Researcher: What surface does this antibody Fv cover on its target, a response regulatory domain-containing protein from Pseudomonadota?

The target sequence is: MLKAVIVDGNAVSRSMLGTVLADGSYEVVGATHTSALGYGLAIKHRPHVICIAREQVEDGNNVVEQLRAELPKTLIFLVSGTLDAQAVQSAAARGVHGFIVKPFKADTVLKTIRNTVIAFVKKQQASAAKPD

The starting Fv is: VH: EVQLVQSGAEVKKPGSSVKVSCKASGGILFEYIFSWVRQAPGQGLEWMGVIIVVIGTTNYAQKFQGRVTITADESTSTAYMELSSLRSEDTAVYYCARRHVLGDDVHYWGQGTLVTVSS VL: NFMLTQPHSVSESPGKTVTISCTRSSGSISGNLLQWYQQRPGSAPTTVIYEGSRRPSGVPDRFSGSIDSSSNSASLTISGLKTEDEADYYCQSRDGSLSYWVFGGGTKLTVL

Folding the sequences together gives this model.
């Protein structure tokens, strides 16, 4: 079962995303409202995915960089009501793997996560195995 | 926690095929990587091949290329290994092992399936 | 392509410490690609160390793993040895992809 952590200062958004992920057979192992508490949950639970609201990504605590250093196989999703090209480019440069747009459409969220997993796995296939 | 349950022991004649199943209870199969490993009596572990379910990629050890087929059925959460043209030296316990494509690189093993090839 | 070489057998008394080596023949050994499995007689293998030094939930902390880059080897160390630790131990690594495994030949641990 895939484990997820949610970091969002907005309690309604946090609860709604938690429901979408649970309906998608993700175990939400923690949910919190600050990037510092979110990092602590991630270190504790070592989730497969972490969804972080843009406000917590951009709060100056460098949570993305910390997660990339300590949990290189955890996928990081930025969650926002709006995504412009510059915000996407900036977050991707920091190491964010995917983007979830509010308001949540359950099938869209789950497809975004699946496509991001596929992309991650394809990158890891850097060289073919040589049997012998 | 996800458990791997393999199909029961089989007795086969030389030249036939065997298909061993590995059911992953309580999990989403597409996030898994399954490896198949065998162990002949008194011998070490021998890797046979792998399936990366989420991208549908398989890879087989050179020794088994052409005789082994590894597949997965997401609807039943079951991986399969089929070995054809069986010989007596294929007598072994066959294991499946799985990990997630994300997170910790820890493998969990099925209980094993004894396949005996005798005339 | 590379090989992983393990001693064929090791033995030690209960309560003592044993170390099992795993030497890589070519290319640098990488802990993040290296696993240790325990196999008791008649049982399936179980993971005791992954990513060179990490323990799965339920594995006692007397099991530890380390990498020695100068000898290009990994080590499994079992302290406070118990008779239940008598088993075969295998190291295993990948070539950096998700798609290719190499096993060591296995080490029989006897607890006297």
């Amino acid at each position: 079962m895939l484990k997820a952590v949610i970091v969002d200062g907005n309690a309604v958004s946090r609860s709604m995303l938690g429901t979408v992920l649970a309906d998608g057979s993700y175990e939400v192992v923690g949910a919190t409202h600050t990037s510092a508490l979110g990092y602590g949950l991630a270190i504790k639970h070592r989730p497969h995915v972490i969804c972080i609201a843009r406000e917590q990504v951009e709060d100056g605590n460098n949570v993305v960089e910390q997660l990339r250093a300590e949990l290189p196989k955890t996928l990081i999703f930025l969650v926002s009501g709006t995504l412009d090209a510059q915000a996407v480019q900036s977050a991707a440069a920091r190491g964010v793997h995917g983007f979830i747009v509010k308001p949540f459409k359950a099938d869209t969220v789950l497809k975004t996560i699946r496509n991001t997993v596929i992309a991650f796995v394809k990158k890891q296939q850097a060289s073919a195995a040589k049997p012998d | 926690e996800v458990q791997l349950v393999q199909s029961g022991a089989e007795v086969k004649k030389p030249g036939s095929s065997v298909k061993v199943s590995c059911k992953a209870s309580g999990g989403i199969l597409f996030e898994y990587i399954f490896s198949w490993v065998r162990q002949a009596p008194g011998q070490g572990l021998e890797w046979m091949g792998v399936i990366i379910v989420v991208i549908g990629t398989t890879n087989y050890a050179q020794k088994f290329q052409g005789r082994v087929t590894i597949t997965a059925d997401e609807s039943t959460s079951t991986a399969y290994m089929e070995l054809s043209s069986l010989r007596s030296e294929d007598t072994a316990v066959y294991y499946c092992a799985r990990r997630h494509v994300l997170g910790d690189d820890v493998h969990y093993w099925g209980q094993g399936t004894l396949v005996t090839v005798s005339s | 392509n590379f090989m992983l070489t393990q001693p064929h057998s090791v033995s030690e008394s209960p309560g003592k410490t044993v170390t099992i080596s795993c030497t890589r023949s070519s290319g640098s050994i990488s802990g993040n690609l290296l696993q240790w499995y325990q196999q008791r007689p008649g049982s399936a293998p179980t993971t005791v160390i992954y990513e060179g030094s990490r323990r799965p939930s339920g594995v006692p902390d007397r099991f530890s793993g380390s990498i020695d880059s100068s000898s290009n080897s990994a080590s499994l160390t079992i302290s406070g040895l118990k008779t239940e630790d008598e088993a075969d131990y295998y190291c295993q690594s990948r070539d950096g992809s998700l798609s290719y495994w190499v096993f060591g030949g296995g080490t029989k641990l006897t607890v006297l």

Modeller: It covers a helix bearing Val117, Ile118, Phe120 and Val121, neighbouring Leu2, His48 and Leu75, and two basic loop residues, Arg46 and Lys73. All structures and binding effects here are computed, not measured. Antibody residues are marked heavy or light and numbered sequentially along each chain; unmarked residues are the target's.

Researcher: Heavy Glu31, in CDR-H1, rests against Leu2. What does heavy Glu31Tyr do?

Modeller: Predicted affinity rises, and this mutant becomes the incumbent, the design to build on and compare against. Tyrosine keeps Leu2, adds Val117 and hydrogen-bonds to Tyr26, while heavy Phe30 gains Ile118. A ring probably suits this largely nonpolar patch better than a carboxylate.

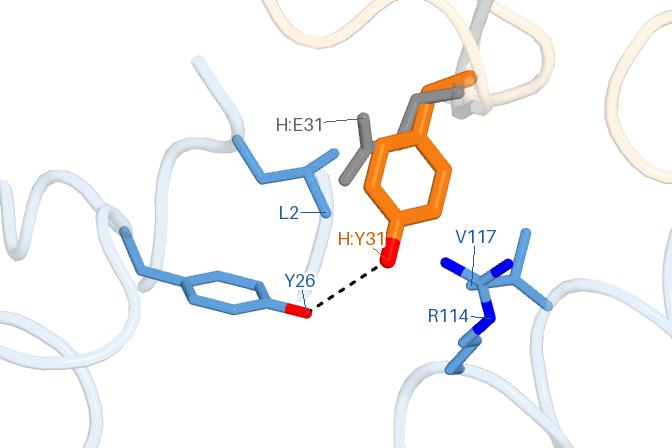
Heavy Glu31Tyr near Leu2, Tyr26 and Val117, with the old side chain gray, the new one orange and target residues blue. Throughout, dashed lines are the polar contacts of just the one model drawn; a bond that most other predictions lack is treated as absent in the text.

Researcher: Next door, heavy Phe30 lies against Arg114 and Ile118. And heavy Phe30Tyr?

Modeller: It is predicted to be neutral, so phenylalanine stays. Tyrosine adds a hydrogen bond to Arg114, but both it and heavy Val54 lose Ile118, which may cancel the gain.

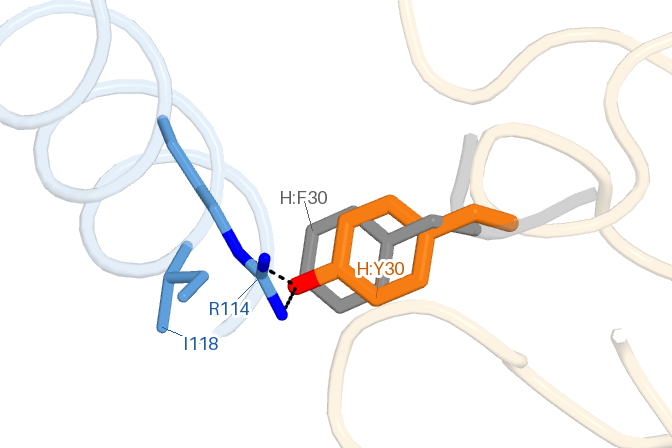
Heavy Phe30Tyr with target Arg114 and Ile118.

Researcher: What about light Leu33Glu, where the CDR-L1 leucine has no consistent target contact?

Modeller: The replacement is predicted to be beneficial and joins the incumbent. Glutamate finds no steady partner either, although light Leu98 now packs against Gln125. Negative charge may complement the basic surface around Lys73, but direct contacts do not explain the gain.

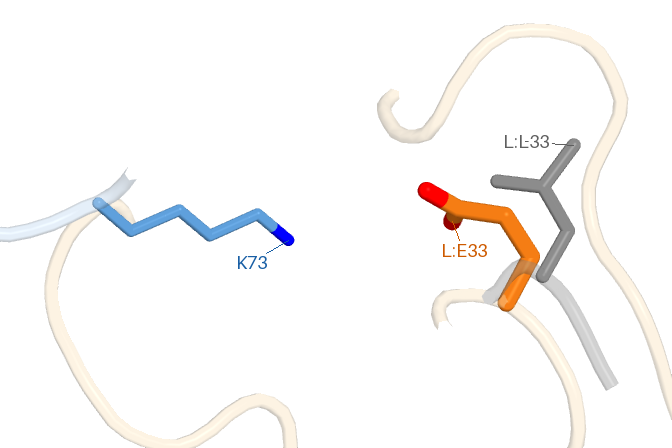
Light Leu33Glu with target Lys73.

Researcher: Heavy Val54, in CDR-H2, meets Ile118 and Val121. How does heavy Val54Tyr fare?

Modeller: Predicted affinity falls steeply, and the incumbent stands. The mutant cannot be placed reliably on the target; perhaps the ring is too large to fit against the helix.

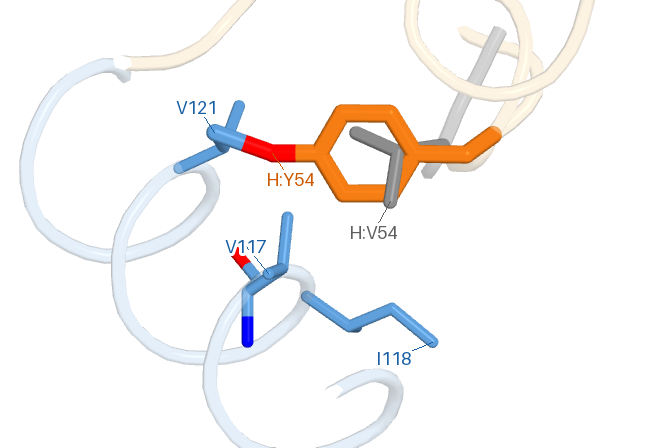
Heavy Val54Tyr with target Val117, Ile118 and Val121.

Researcher: In CDR-H3, heavy Gly103 hydrogen-bonds to Lys73, backbone to backbone. What happens with heavy Gly103Phe?

Modeller: It is predicted to be strongly deleterious and is dropped. The ring touches Arg46, Pro47, His48 and Lys73, and CDR-H1 gains contacts. However, the backbone bond disappears, as do the salt bridges from heavy Asp104 to Arg46 and heavy Asp105 to Lys73. The extra packing apparently cannot replace them.

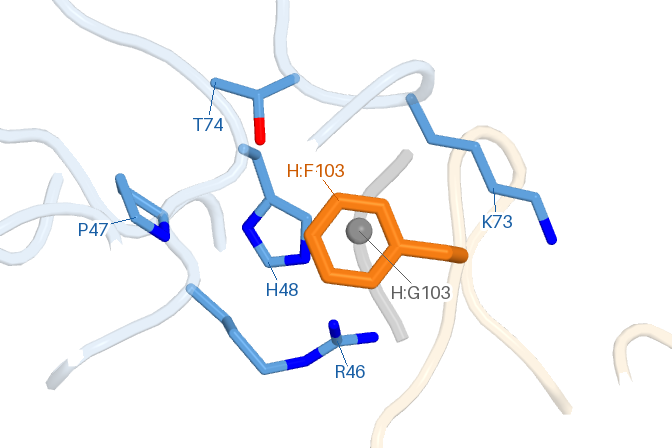
Heavy Gly103Phe with target Arg46, Pro47, His48 and Lys73.

Researcher: Heavy His100 sits against Leu2 and His48. What of heavy His100Pro?

Modeller: Predicted affinity holds level, and histidine remains. Proline keeps His48 but loses Leu2, and the salt bridge from light Glu51 to Arg46 goes. Contacts gained by heavy Ile28 and heavy Tyr31 may compensate.

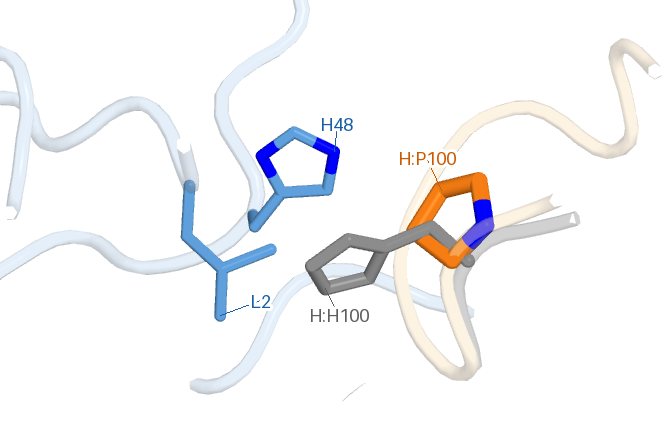
Heavy His100Pro with target Leu2 and His48.

Researcher: Heavy Leu102 nestles among His48, Leu75 and Phe120. What follows from heavy Leu102Glu?

Modeller: The replacement is predicted to be very harmful, so leucine stays. No dependable binding arrangement emerges. The likely cost is burying a charge in a mostly hydrophobic site.

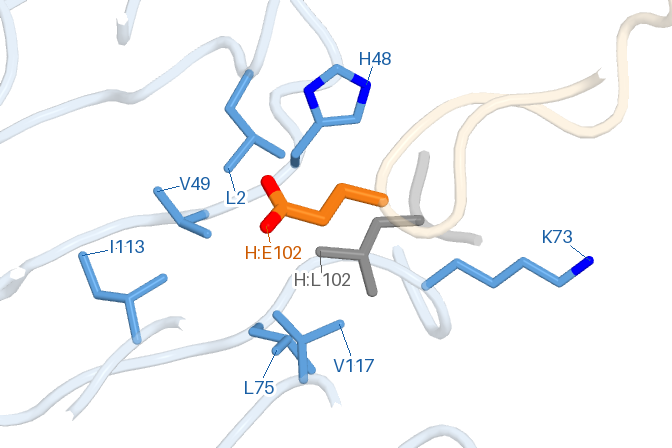
Heavy Leu102Glu laid onto the incumbent's pose, with target His48, Val49, Leu75 and Val117.

Researcher: Back at heavy His100, with its Leu2 and His48 contacts, what does heavy His100Gly do?

Modeller: Predicted affinity falls, and the mutant is set aside. Glycine holds neither contact. Since proline is tolerated, some packing against His48 seems to matter more than histidine itself, and glycine may also loosen the loop.

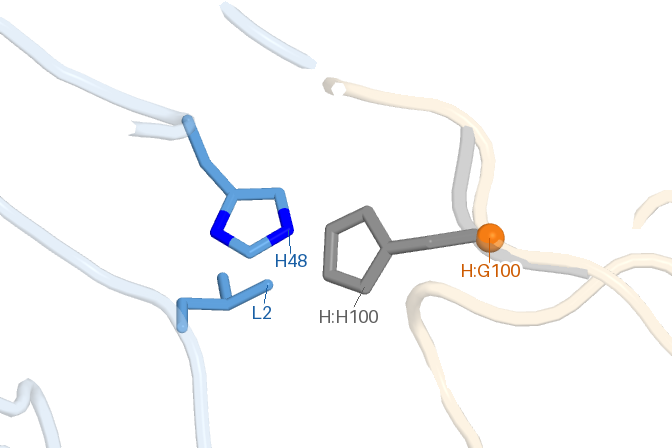
Heavy His100Gly with target Leu2 and His48.

Researcher: Light Asp95, in CDR-L3, touches Pro131 near the target's C-terminus. And light Asp95Tyr?

Modeller: It is predicted to be harmless but is not adopted. Tyrosine makes no lasting contact, suggesting that touching Pro131 contributes little.

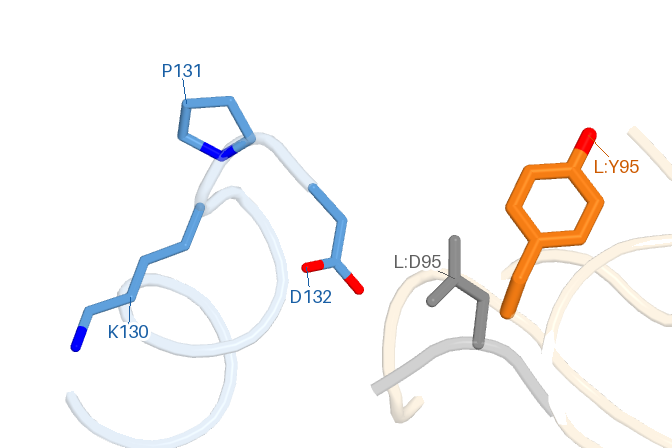
Light Asp95Tyr with target Lys130, Pro131 and Asp132.

Researcher: Light Gly96 only grazes Ala128. How about light Gly96Trp?

Modeller: Predicted affinity is about the same, so glycine stays. Tryptophan reaches Gln124, Lys130 and Pro131, but packing against this polar, possibly mobile end of the target may be worth little.

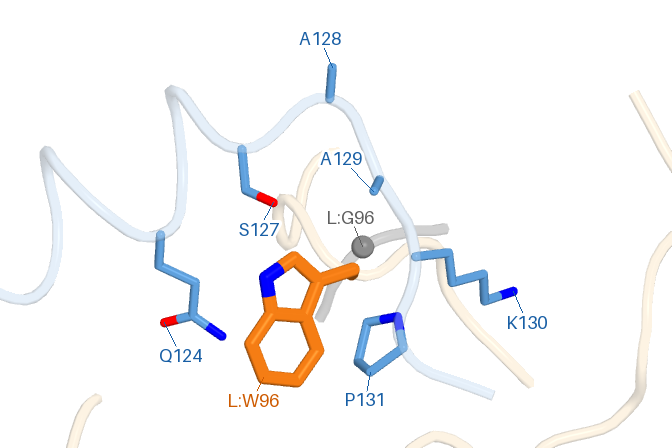
Light Gly96Trp with target Gln124, Ala128, Lys130 and Pro131.

Researcher: What does heavy Gly103Met do at the glycine bonded to the Lys73 backbone?

Modeller: Predicted affinity falls sharply, leaving the incumbent in place. Methionine lies against Arg46 and His48, but the backbone bond is lost. Even a flexible side chain seems to displace the loop.

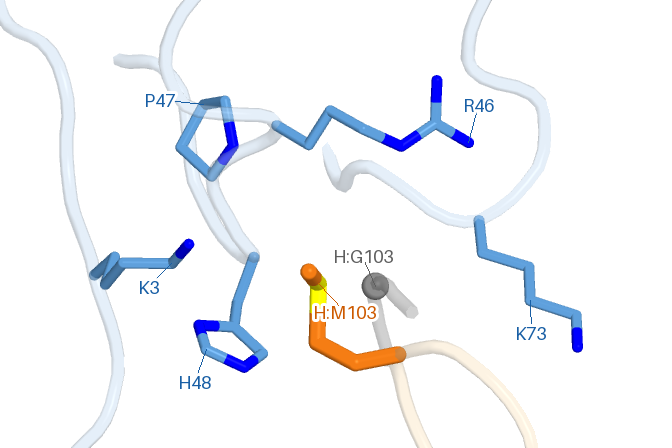
Heavy Gly103Met with target Arg46, His48 and Lys73.

Researcher: Heavy Thr57, in CDR-H2, just brushes Gln125. What about heavy Thr57Tyr?

Modeller: This mutant is predicted to be neutral and is not kept. The ring makes fuller contact with Gln125, probably too peripheral to matter.

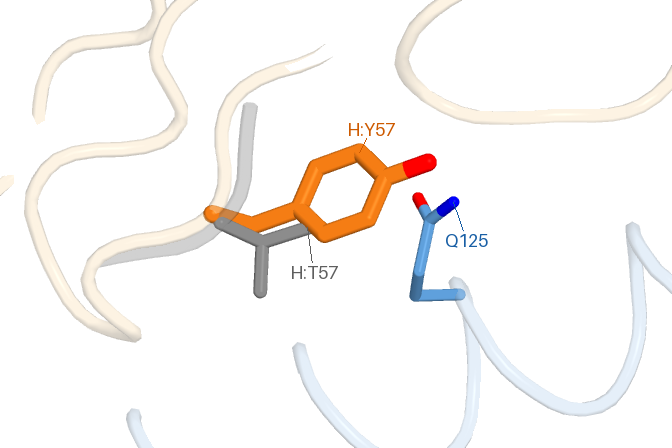
Heavy Thr57Tyr with target Gln125.

Researcher: Heavy Asp104 forms a salt bridge with Arg46. How does heavy Asp104Leu compare?

Modeller: It is predicted to be deleterious, so aspartate remains. Leucine touches Arg46, His48 and Lys73 but cannot form the bridge. Heavy Asp105 also loses its bridge to Lys73, and the heavy Gly103 backbone bond shifts from Lys73 to His48. Disrupting this polar network probably outweighs the contacts gained here and in CDR-H1.

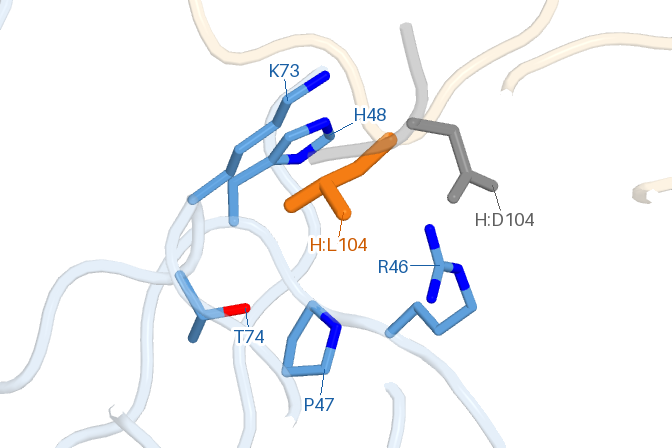
Heavy Asp104Leu with target Arg46, His48 and Lys73.

Researcher: And heavy Thr57Asn, replacing the threonine that skims Gln125?

Modeller: Predicted affinity hardly moves, and threonine stays. Asparagine meets Gln125 just as faintly, consistent with an undemanding position.

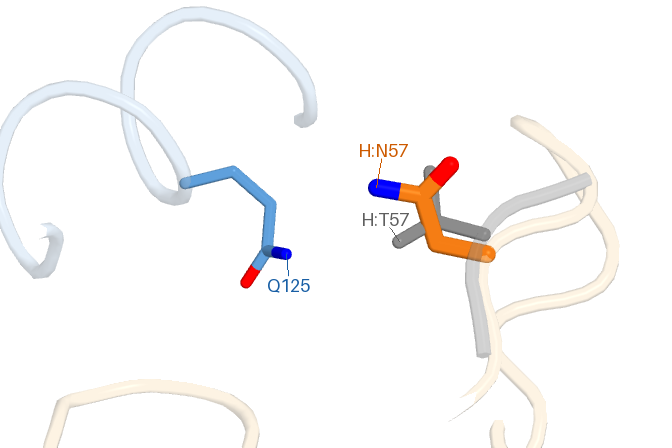
Heavy Thr57Asn with target Gln125.

Researcher: What comes of heavy Gly103Pro, at the backbone link to Lys73?

Modeller: It is predicted to be severely harmful and is discarded. Proline touches Lys73 but has no amide hydrogen to donate, and the backbone bond vanishes. Heavy His100 loses His48, and heavy Asp105 its salt bridge. With phenylalanine and methionine also losing that bond, the loop probably needs glycine's small size or backbone freedom.

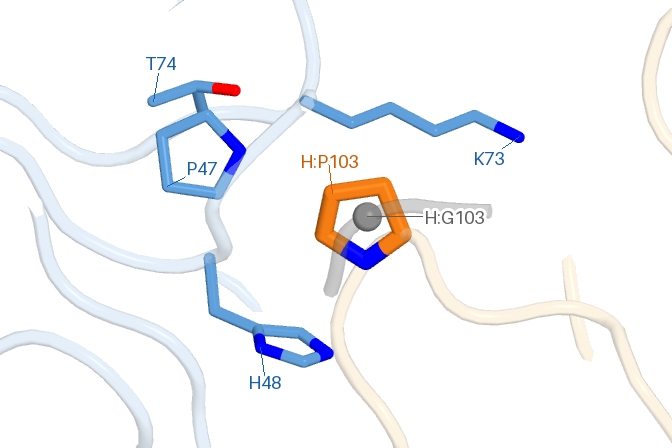
Heavy Gly103Pro with target Pro47, His48 and Lys73.

Researcher: What about light Asp95Trp, at the aspartate touching Pro131?

Modeller: It is predicted to be neutral, and the incumbent is unchanged. Like tyrosine, tryptophan finds no regular partner, so this position appears to matter little.

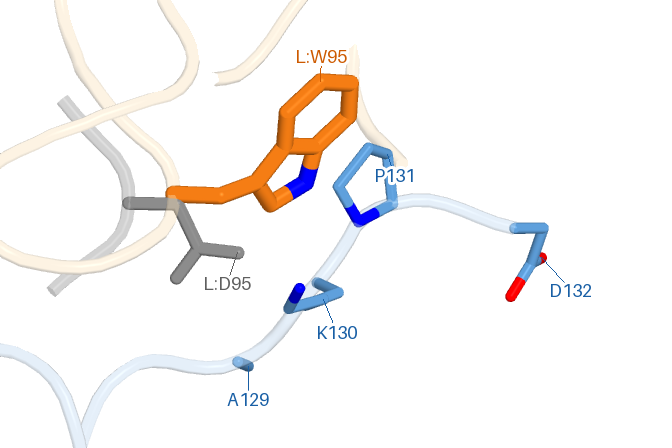
Light Asp95Trp with target Lys130, Pro131 and Asp132.

Researcher: Heavy Val54 contacts Ile118 and Val121. What does heavy Val54Ala do?

Modeller: Predicted affinity rises, and alanine enters the incumbent. It scarcely reaches Ile118, but heavy Phe30 gains Val117, light Leu98 gains Val121, and the intermittent hydrogen bond from heavy Tyr31 to Tyr26 returns. A smaller residue may let the Fv settle better against the helix, which also fits the result for tyrosine here.

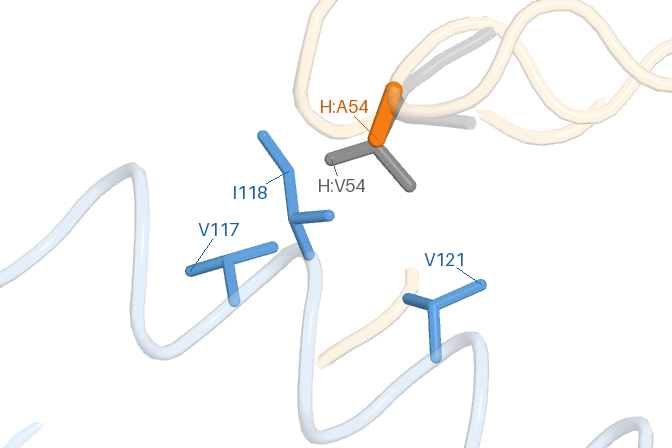
Heavy Val54Ala with target Val117, Ile118 and Val121.

Researcher: Which design is best overall?

Modeller: Heavy Glu31Tyr + heavy Val54Ala + light Leu33Glu. Its predicted affinity is far above that of the starting Fv, and its interface is modelled with confidence.

Its sequence is: VH: EVQLVQSGAEVKKPGSSVKVSCKASGGILFYYIFSWVRQAPGQGLEWMGVIIVAIGTTNYAQKFQGRVTITADESTSTAYMELSSLRSEDTAVYYCARRHVLGDDVHYWGQGTLVTVSS VL: NFMLTQPHSVSESPGKTVTISCTRSSGSISGNELQWYQQRPGSAPTTVIYEGSRRPSGVPDRFSGSIDSSSNSASLTISGLKTEDEADYYCQSRDGSLSYWVFGGGTKLTVL

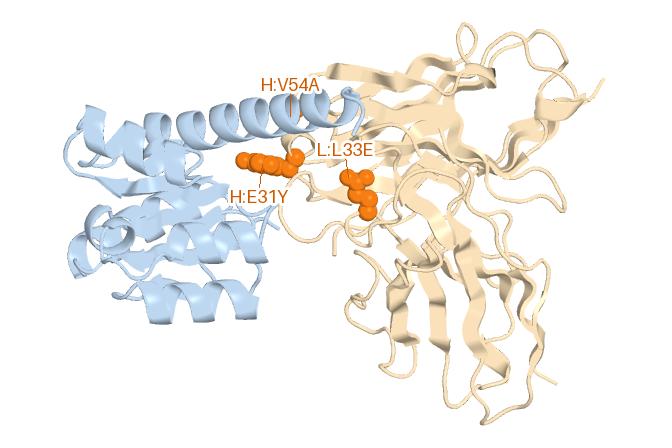
The whole final complex, with the target pale blue, the binder pale orange and the side chains that differ from the start as orange spheres.

Researcher: What does this target want from a binder?

Modeller: The predictions favor nonpolar coverage of the helix and its surroundings: aromatic rings at heavy 30 and 31, leucine at heavy 102, and a small side chain at heavy 54. Heavy Ile55, heavy Val101 and light Leu98 also cover Val121, though no replacement tests them.

At the basic loops, they favor a residue at heavy 100 that reaches His48, glycine at heavy 103, and aspartate at heavy 104 facing Arg46, with the untested heavy Asp105 pairing with Lys73. Glutamate at light 33 is predicted to be helpful for less certain reasons.

They argue against bulk at heavy 54, glycine at heavy 100, an acid at heavy 102, and trading the polar bonds of heavy 103 and 104 for more packing. Large rings at heavy 57, light 95 and light 96 bring no predicted gain.